Interviewer: The target is a bacterial thioredoxin family protein, or possibly one domain of it: MRLPFKVLAIIVMLTSTARAELPAATATAVNQALSSGKPTLIDFGLRTCPVCKKMAPYLESLSNEYQGRANILFIDVRADQTTAQKFRVQMLPTQIFINPQGKEIQRHTGFMDKENIVKGLKSAGLK

The starting binder is a nanobody, numbered sequentially along its chain: QVQLQESGGGLVQAGGSLRLSCAVSGSNYIANEMGWYRQAPGKQREFVASILDDDDTYYRDSVKGRFTISRDNAKNTVYLQMNSLKPEDTAVYYCNAFFYSPDQDQLLPAYWGQGTQVTVSS

A model of the two together, with the target as the first chain:
């Protein structure tokens, strides 16, 4: 008649590496951010750069905190040399702060801590 | 002052092998990262492989398993061993180097070589 079947509970243990880093943005995501009416930070770097590694958790944390209020993007210059050239980026890391109208208001090279990143975003129109 | 010189390019049949070299002169420091990039006519320059000062390596997906990057610190030289070459690998290959500046706590702009032509015939 009907065969008994066993419900196999497959417990998939996903071992995720805890990554405190943003995914690399596309050129499309940059264009969308610049037309979003929100302040934007673009961080240009390499995942392998020591300073970039120090900043990665700050950028990830602030992106989560200011979701919906600011755009925080990471451009991997190894993968996207074209966008780095458009913004005339040479030294890494470079942070570019852009206002809601899509205009660059300042840029910085080297390390930035959370406090200075937030100051830069406020200067770019973060409320 | 810092100069990068590529060598080892040439014409090879599909399925063949080439070994590229990139010698660094004008610096006593080991680069934080050295890499190979390539540019085919009418295309954007693309990443191929890189090696860090701790010997970690990174590869473009399309070359994984076929290409191997390595370095010889005594000669201040990086190599790209290219096996199982395909016509799609035809390009000018450039090496580059990023140097870390402790005083500025940043990577300086990359130094680039002049490039070496690799041509893979079918």
């Amino acid at each position: 008649m009907r065969l008994p079947f066993k419900v196999l509970a497959i417990i998939v243990m996903l071992t995720s590496t805890a990554r405190a880093e943003l995914p690399a943005a596309t050129a499309t995501a940059v264009n969308q951010a610049l037309s979003s009416g929100k302040p934007t930070l673009i961080d240009f770097g390499l995942r392998t750069c020591p300073v970039c590694k120090k900043m990665a958790p700050y950028l990830e944390s602030l992106s989560n905190e200011y979701q919906g209020r600011a755009n925080i993007l990471f451009i991997d210059v190894r993968a996207d040399q074209t966008t780095a050239q458009k913004f005339r980026v040479q030294m890494l890391p470079t942070q570019i702060f852009i206002n809601p109208q899509g205009k660059e208001i300042q840029r910085h090279t080297g390390f930035m801590d959370k406090e200075n990143i937030v100051k830069g975003l406020k200067s770019a129109g973060l409320k | 002052q810092v100069q990068l010189q590529e060598s080892g390019g040439g014409l090879v049949q599909a399925g063949g092998s080439l070994r590229l070299s990139c010698a660094v002169s004008g610096s006593n420091y080991i680069a934080n990262e050295m890499g190979w990039y390539r540019q085919a006519p009418g295309k954007q320059r693309e990443f191929v492989a890189s090696i860090l000062d701790d010997d970690d390596t990174y590869y473009r997906d399309s070359v994984k398993g076929r290409f191997t990057i390595s370095r010889d610190n005594a000669k201040n030289t990086v190599y790209l061993q290219m096996n199982s070459l395909k016509p799609e690998d035809t390009a000018v290959y450039y090496c580059n180097a990023f140097f870390y500046s402790p005083d500025q706590d940043q990577l300086l702009p990359a130094y680039w070589g002049q490039g070496t032509q690799v041509t893979v015939s079918s």

Where does it sit?

Designer: Mostly on target loops carrying Leu46, Thr48, Cys49, Arg78 and Gln90 to Leu92, bordered by helical Pro50, Val51 and Gln81 and by Thr109 on a strand. The binder's CDR3 covers the hydrophobic part, its Glu33 forms a salt bridge with target Arg78, and its framework meets Gln81. All structures and outcomes here are a model's predictions, plausible but unconfirmed by measurement.

Interviewer: What comes of p.Tyr100Phe with p.Leu107Gly, both in CDR3?

Designer: The pair ranks far lower than the start, our template or running best. Tyr100 only grazes target Pro50 and Val51, while Leu107 rests against Cys49 and Leu92 and hydrogen-bonds to Leu92, backbone to backbone. The variant has no reliable pose. Glycine removes a hydrophobic side chain and loosens the loop, a plausible cause, though the swaps aren't separated.

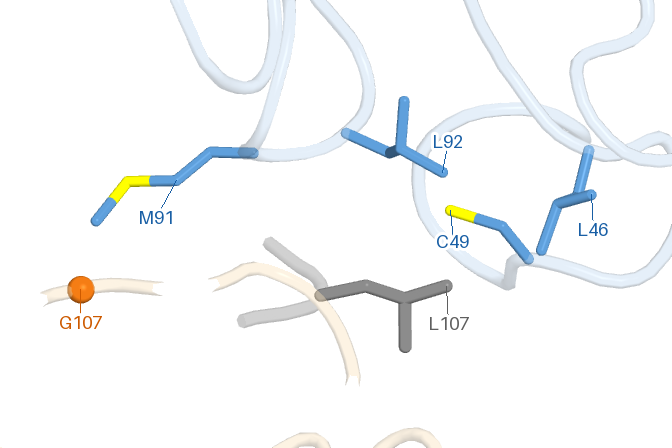
Binder p.Leu107Gly, laid onto the earlier pose near target Cys49 and Leu92, with the old side chain gray, the new orange and target residues blue. Each close-up shows one of several predicted models, with close polar atoms joined by dashes; some don't hold up in repeat predictions, and the text doesn't count them.

Interviewer: And p.Ser50Glu with p.Leu52Tyr, in CDR2?

Designer: That also ranks far lower. In the template, Ser50 brushes target Arg78 and Leu52 lies against Thr48. Glutamate could in principle pair with arginine, but the model cannot place this variant with confidence. The larger side chains may crowd the site.

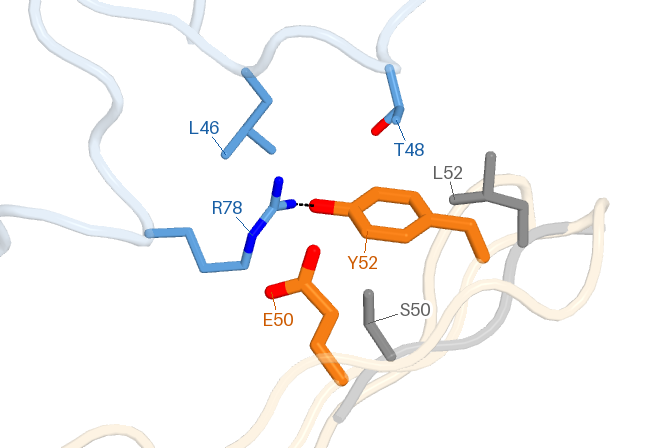
Binder p.Ser50Glu and p.Leu52Tyr near target Leu46, Thr48 and Arg78.

Interviewer: What about p.Gln106Asp, in CDR3?

Designer: It lands far lower, with its placement uncertain. Gln106 touches target Met91 and hydrogen-bonds to Thr109. Aspartate is shorter and cannot donate a side-chain hydrogen bond, so it probably cannot fill that role in this pose.

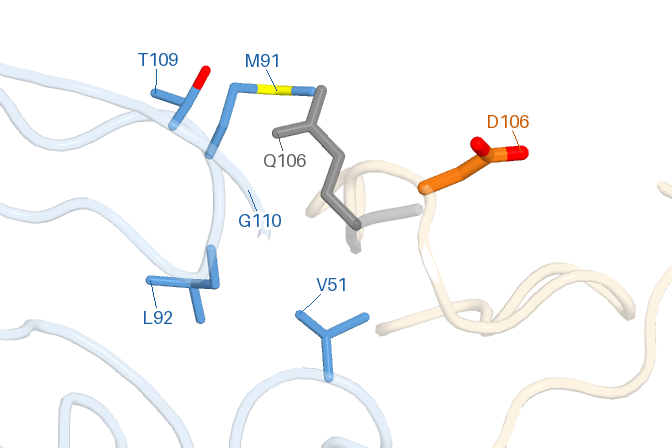
Binder p.Gln106Asp near target Met91, Thr109 and Gly110.

Interviewer: How does p.Asn32His fare, in CDR1?

Designer: It ranks higher and becomes the template. Asn32 hardly reaches target Thr48 and Pro50, whereas His32 hydrogen-bonds to the Thr48 backbone and leans on Pro50. The ring seems to supply both a polar group and a flat packing surface.

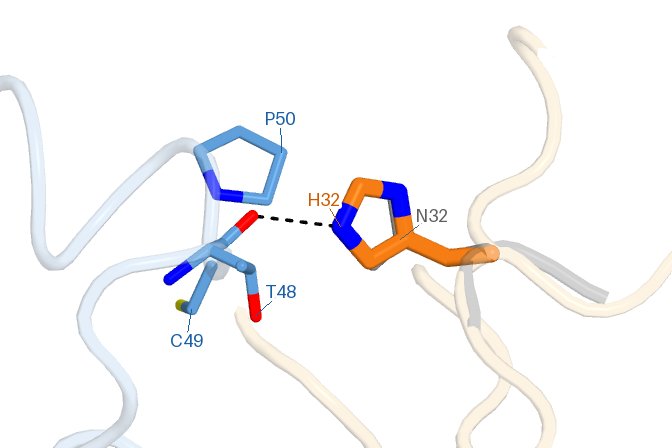
Binder p.Asn32His beside target Thr48, Cys49 and Pro50.

Interviewer: What does p.Asp105Lys do in CDR3?

Designer: The design falls far lower. Asp105 sits against target Val51 and forms a salt bridge with Lys54. Lysine would put like charges together, which may be why no dependable pose emerges.

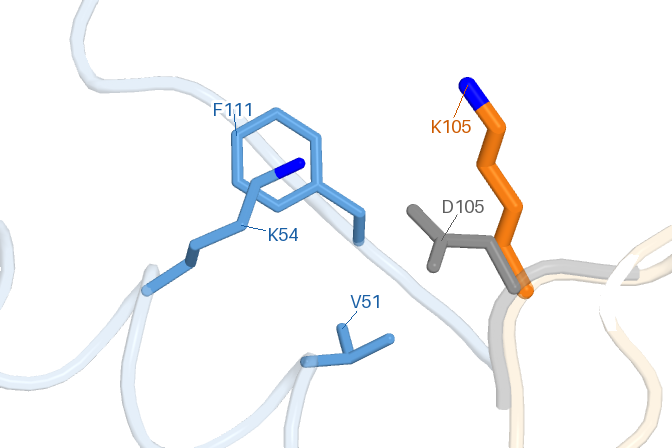
Binder p.Asp105Lys near target Val51 and Lys54.

Interviewer: The next step combines p.Tyr58Arg in CDR2 with p.Leu107Thr.

Designer: It ranks lower. Tyr58 lies on target Thr48, but Arg58 presses against Arg78, positive beside positive. Thr107 meets Met91, while binder Leu108 takes over Leu107's contact with Cys49 and its backbone bond to Leu92, suggesting that CDR3 slides by a residue. Binder Gln44 gains packing on Thr82, but Asp105 loses its salt bridge and Gln106 its hold on Met91 and Thr109. Either swap could be responsible.

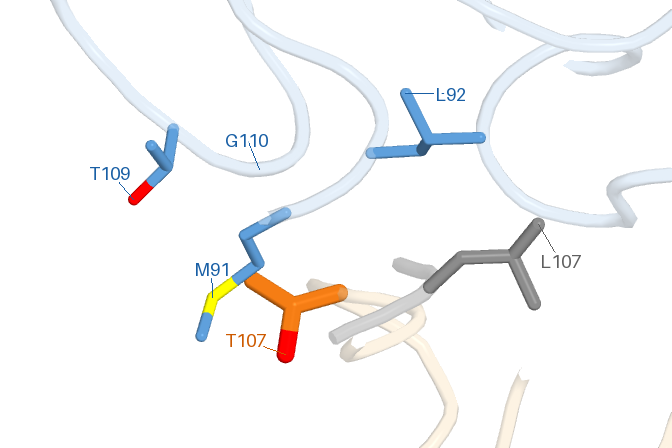
Binder p.Leu107Thr near target Met91, Leu92 and Thr109, with the old binder laid onto the new pose.

Interviewer: What happens with p.Asp105Asn?

Designer: Far lower again, without a trustworthy pose. Asparagine keeps roughly the shape that meets target Val51 but cannot form the salt bridge to Lys54. Together with the lysine result, this suggests that the negative charge matters in this template.

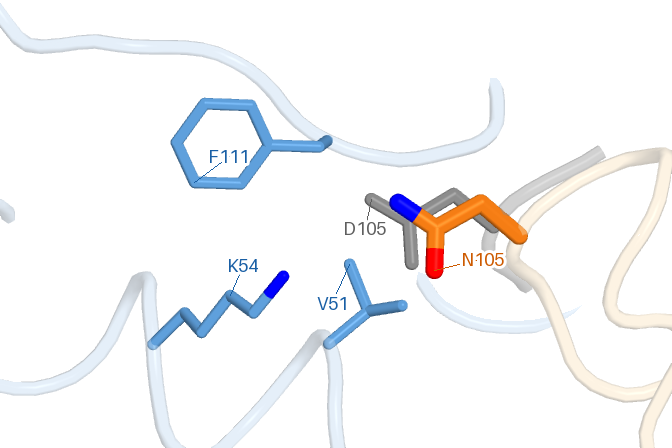
Binder p.Asp105Asn near target Val51 and Lys54.

Interviewer: And p.Leu108Val, further along CDR3?

Designer: This swap ranks far lower, and the model settles on no clear arrangement. Leu108 only skims target Met91 in the template, so the contacts don't explain the drop.

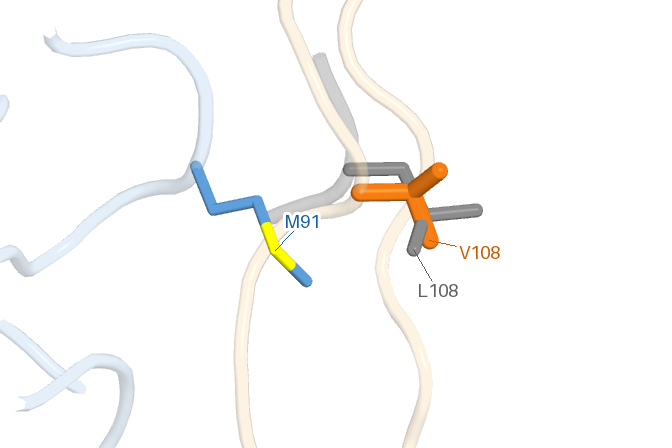
Binder p.Leu108Val near target Met91.

Interviewer: How about p.Tyr58Arg with p.Leu107Val?

Designer: They come out far lower, with no convincing pose. The swaps alter residues that cover target Thr48, Cys49 and Leu92. Arginine may again be repelled by Arg78, and valine may be too short to replace leucine, but neither is isolated.

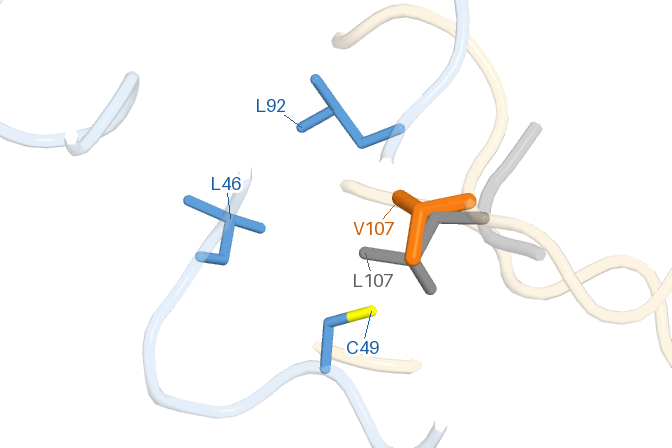
Binder p.Leu107Val near target Leu46, Cys49 and Leu92.

Interviewer: What follows from p.Gln106Asp with p.Ala110Ile, both in CDR3?

Designer: The design ranks far higher, and both swaps enter the template. Ala110 has no lasting contact, whereas Ile110 nestles against target Val89, Gln90 and Leu92 and makes a backbone-to-backbone hydrogen bond with Gln90. Position 106 gives up Met91, Thr109 and Gly110 to touch Val51.

Elsewhere, binder His32 trades Pro50 and the Thr48 backbone for packing and a hydrogen bond on Thr48 itself. Glu33 loses its bond to Thr48, and Tyr37 gains one to the Arg78 backbone. Isoleucine may anchor a rearranged loop that accommodates aspartate. However, it never appears alone, and the earlier aspartate variant lacked His32, so credit stays with the pair.

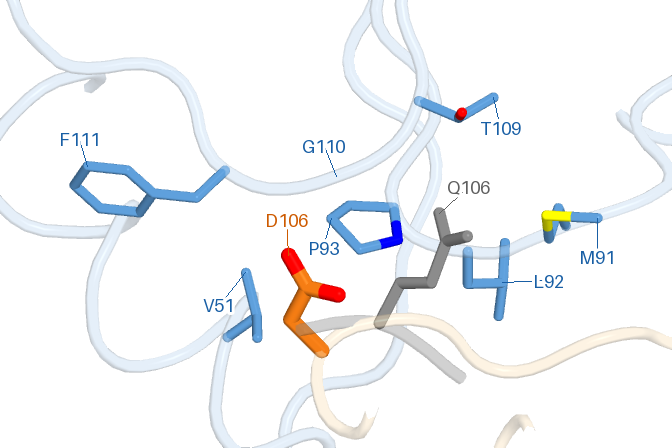
Binder p.Gln106Asp near target Val51, Met91, Thr109 and Gly110.

Interviewer: Where does p.Phe98Trp, in CDR3, place?

Designer: Far lower than the new template. Phe98 fits against target Leu46, Val77 and Leu92. Tryptophan keeps these and adds Met91, but binder Ile110 loses Val89 and Leu92. The bigger ring seems to gain its contact by displacing a neighbour.

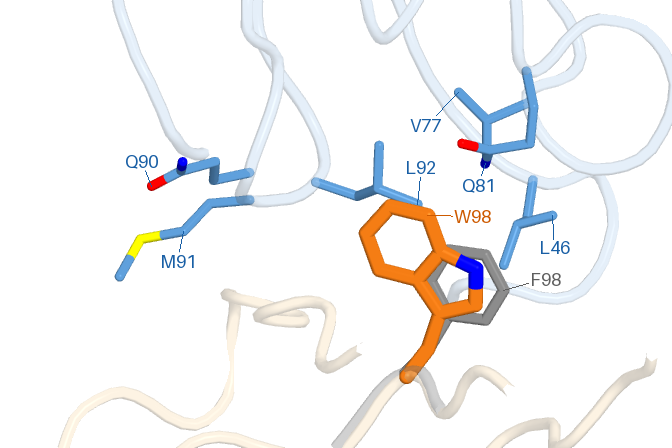
Binder p.Phe98Trp among target Leu46, Val77, Met91 and Leu92.

Interviewer: And p.Tyr100Trp with p.Pro109Thr, in the same loop?

Designer: Together they rank higher and are carried forward. Tyr100 has no stable contact here, while Trp100 reaches target Pro50. Binder Pro109 rests on Met91, but its threonine replacement only grazes Gln90 and Met91, and Ile110 loses Val89. Aromatic rings pack well on proline, which could outweigh those losses, although the threonine might also help by freeing the backbone.

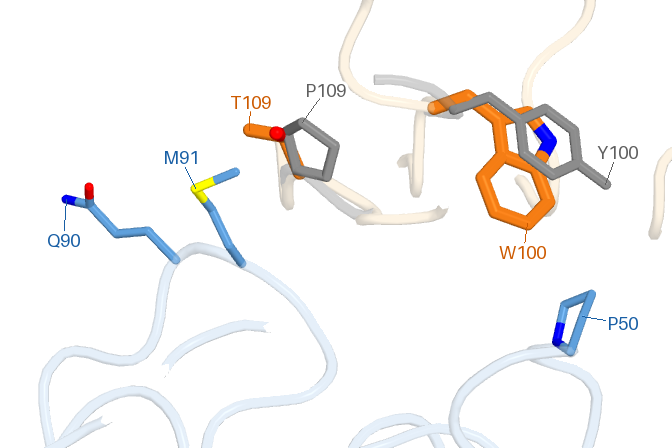
Binder p.Tyr100Trp and p.Pro109Thr near target Pro50, Gln90 and Met91.

Interviewer: What about p.Asp55Gly in CDR2 with p.Leu107Pro?

Designer: That step ranks far lower. Neither residue at binder position 55 keeps a target contact. Leu107 now lies on target Met91 and Thr109, and proline exchanges Thr109 for Gly110. Binder His32 shifts back to the Thr48 backbone, Glu33 and Tyr58 regain Thr48, and Tyr37 loses its bond to the Arg78 backbone. The change seems to spread across the interface.

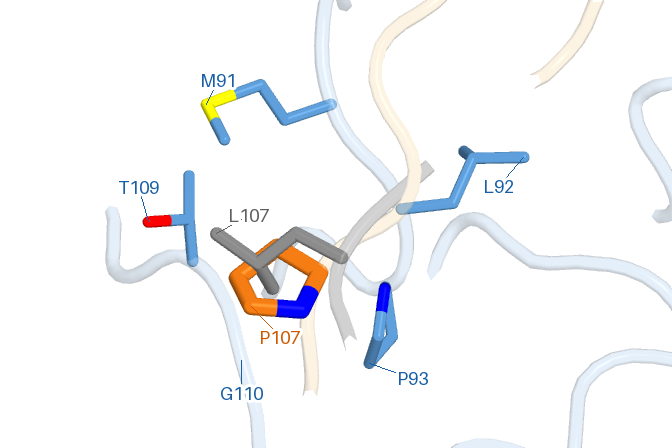
Binder p.Leu107Pro near target Met91, Thr109 and Gly110.

Interviewer: And p.Leu107Pro by itself?

Designer: It ranks lower, though less severely. Proline keeps target Met91 but loses Thr109, the same shifts occur around Thr48, and binder Tyr37 loses its hydrogen bond to Gln81. Proline's short reach and rigid backbone probably suit this position poorly. The comparison implies that Gly55 adds a cost, which its contacts don't account for.

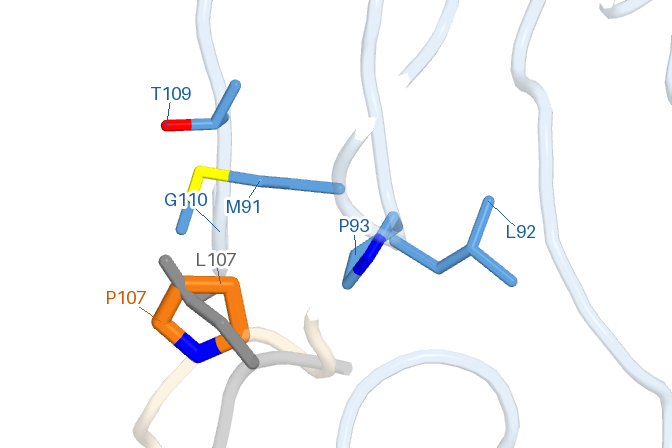
Binder p.Leu107Pro alone, near target Met91, Leu92 and Thr109.

Interviewer: How do p.Leu52Lys and p.Leu108Asn fare?

Designer: They rank far lower and leave the pose unresolved. Leu52 covers target Thr48, while in this template Leu108 lies against Cys49 and bonds to the Leu92 backbone. Putting charged or polar groups in place of these leucines likely weakens the packing, though the blame can't be divided.

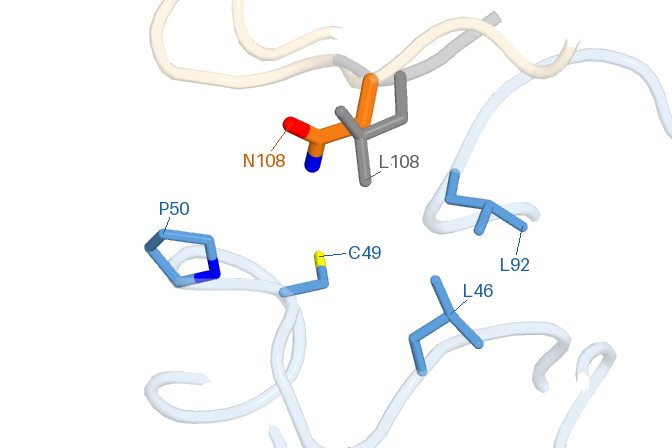
Binder p.Leu108Asn near target Leu46, Cys49 and Leu92.

Interviewer: Which design comes out best overall?

Designer: The one carrying p.Asn32His, p.Tyr100Trp, p.Gln106Asp, p.Pro109Thr and p.Ala110Ile. It ranks far higher than the start, with a confidently predicted interface: QVQLQESGGGLVQAGGSLRLSCAVSGSNYIAHEMGWYRQAPGKQREFVASILDDDDTYYRDSVKGRFTISRDNAKNTVYLQMNSLKPEDTAVYYCNAFFWSPDQDDLLTIYWGQGTQVTVSS

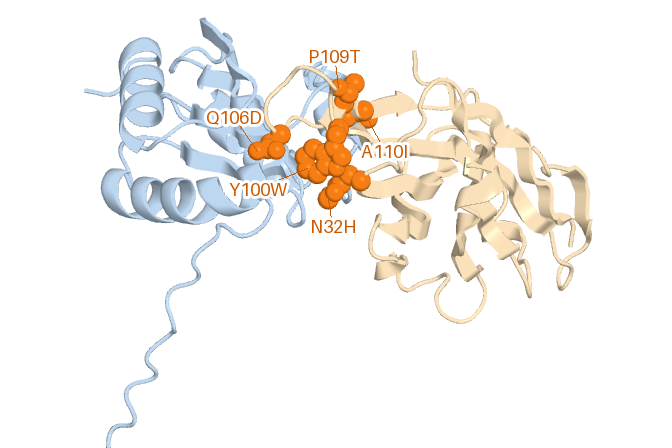
The final complex, with the target pale blue, the binder pale orange and side chains that differ from the start as orange spheres.

Interviewer: So what does this target want from a binder?

Designer: The predictions favor hydrophobic CDR3 side chains along the target's loops: Phe98 on Leu46, Val77 and Leu92, Leu107 on Met91, and Leu108 on Cys49. Binder residues 108 and 110 also bond to the backbone at Leu92 and Gln90. Ile110 with Asp106, and Trp100 with binder Thr109, are supported as pairs. Target Thr48 suits a hydrogen-bonding ring at binder position 32 and packing from Leu52, while Arg78 is met by acidic Glu33 and aromatic Tyr37, Phe47 and Tyr58.

They disfavor extra bulk at binder position 98 and proline at 107 and, less certainly, positive charge near target Arg78 or polar replacements for the interface leucines. Some preferences depend on the pose: Asp105's charge appears important in an earlier template, yet its salt bridge to Lys54 is absent from the final interface.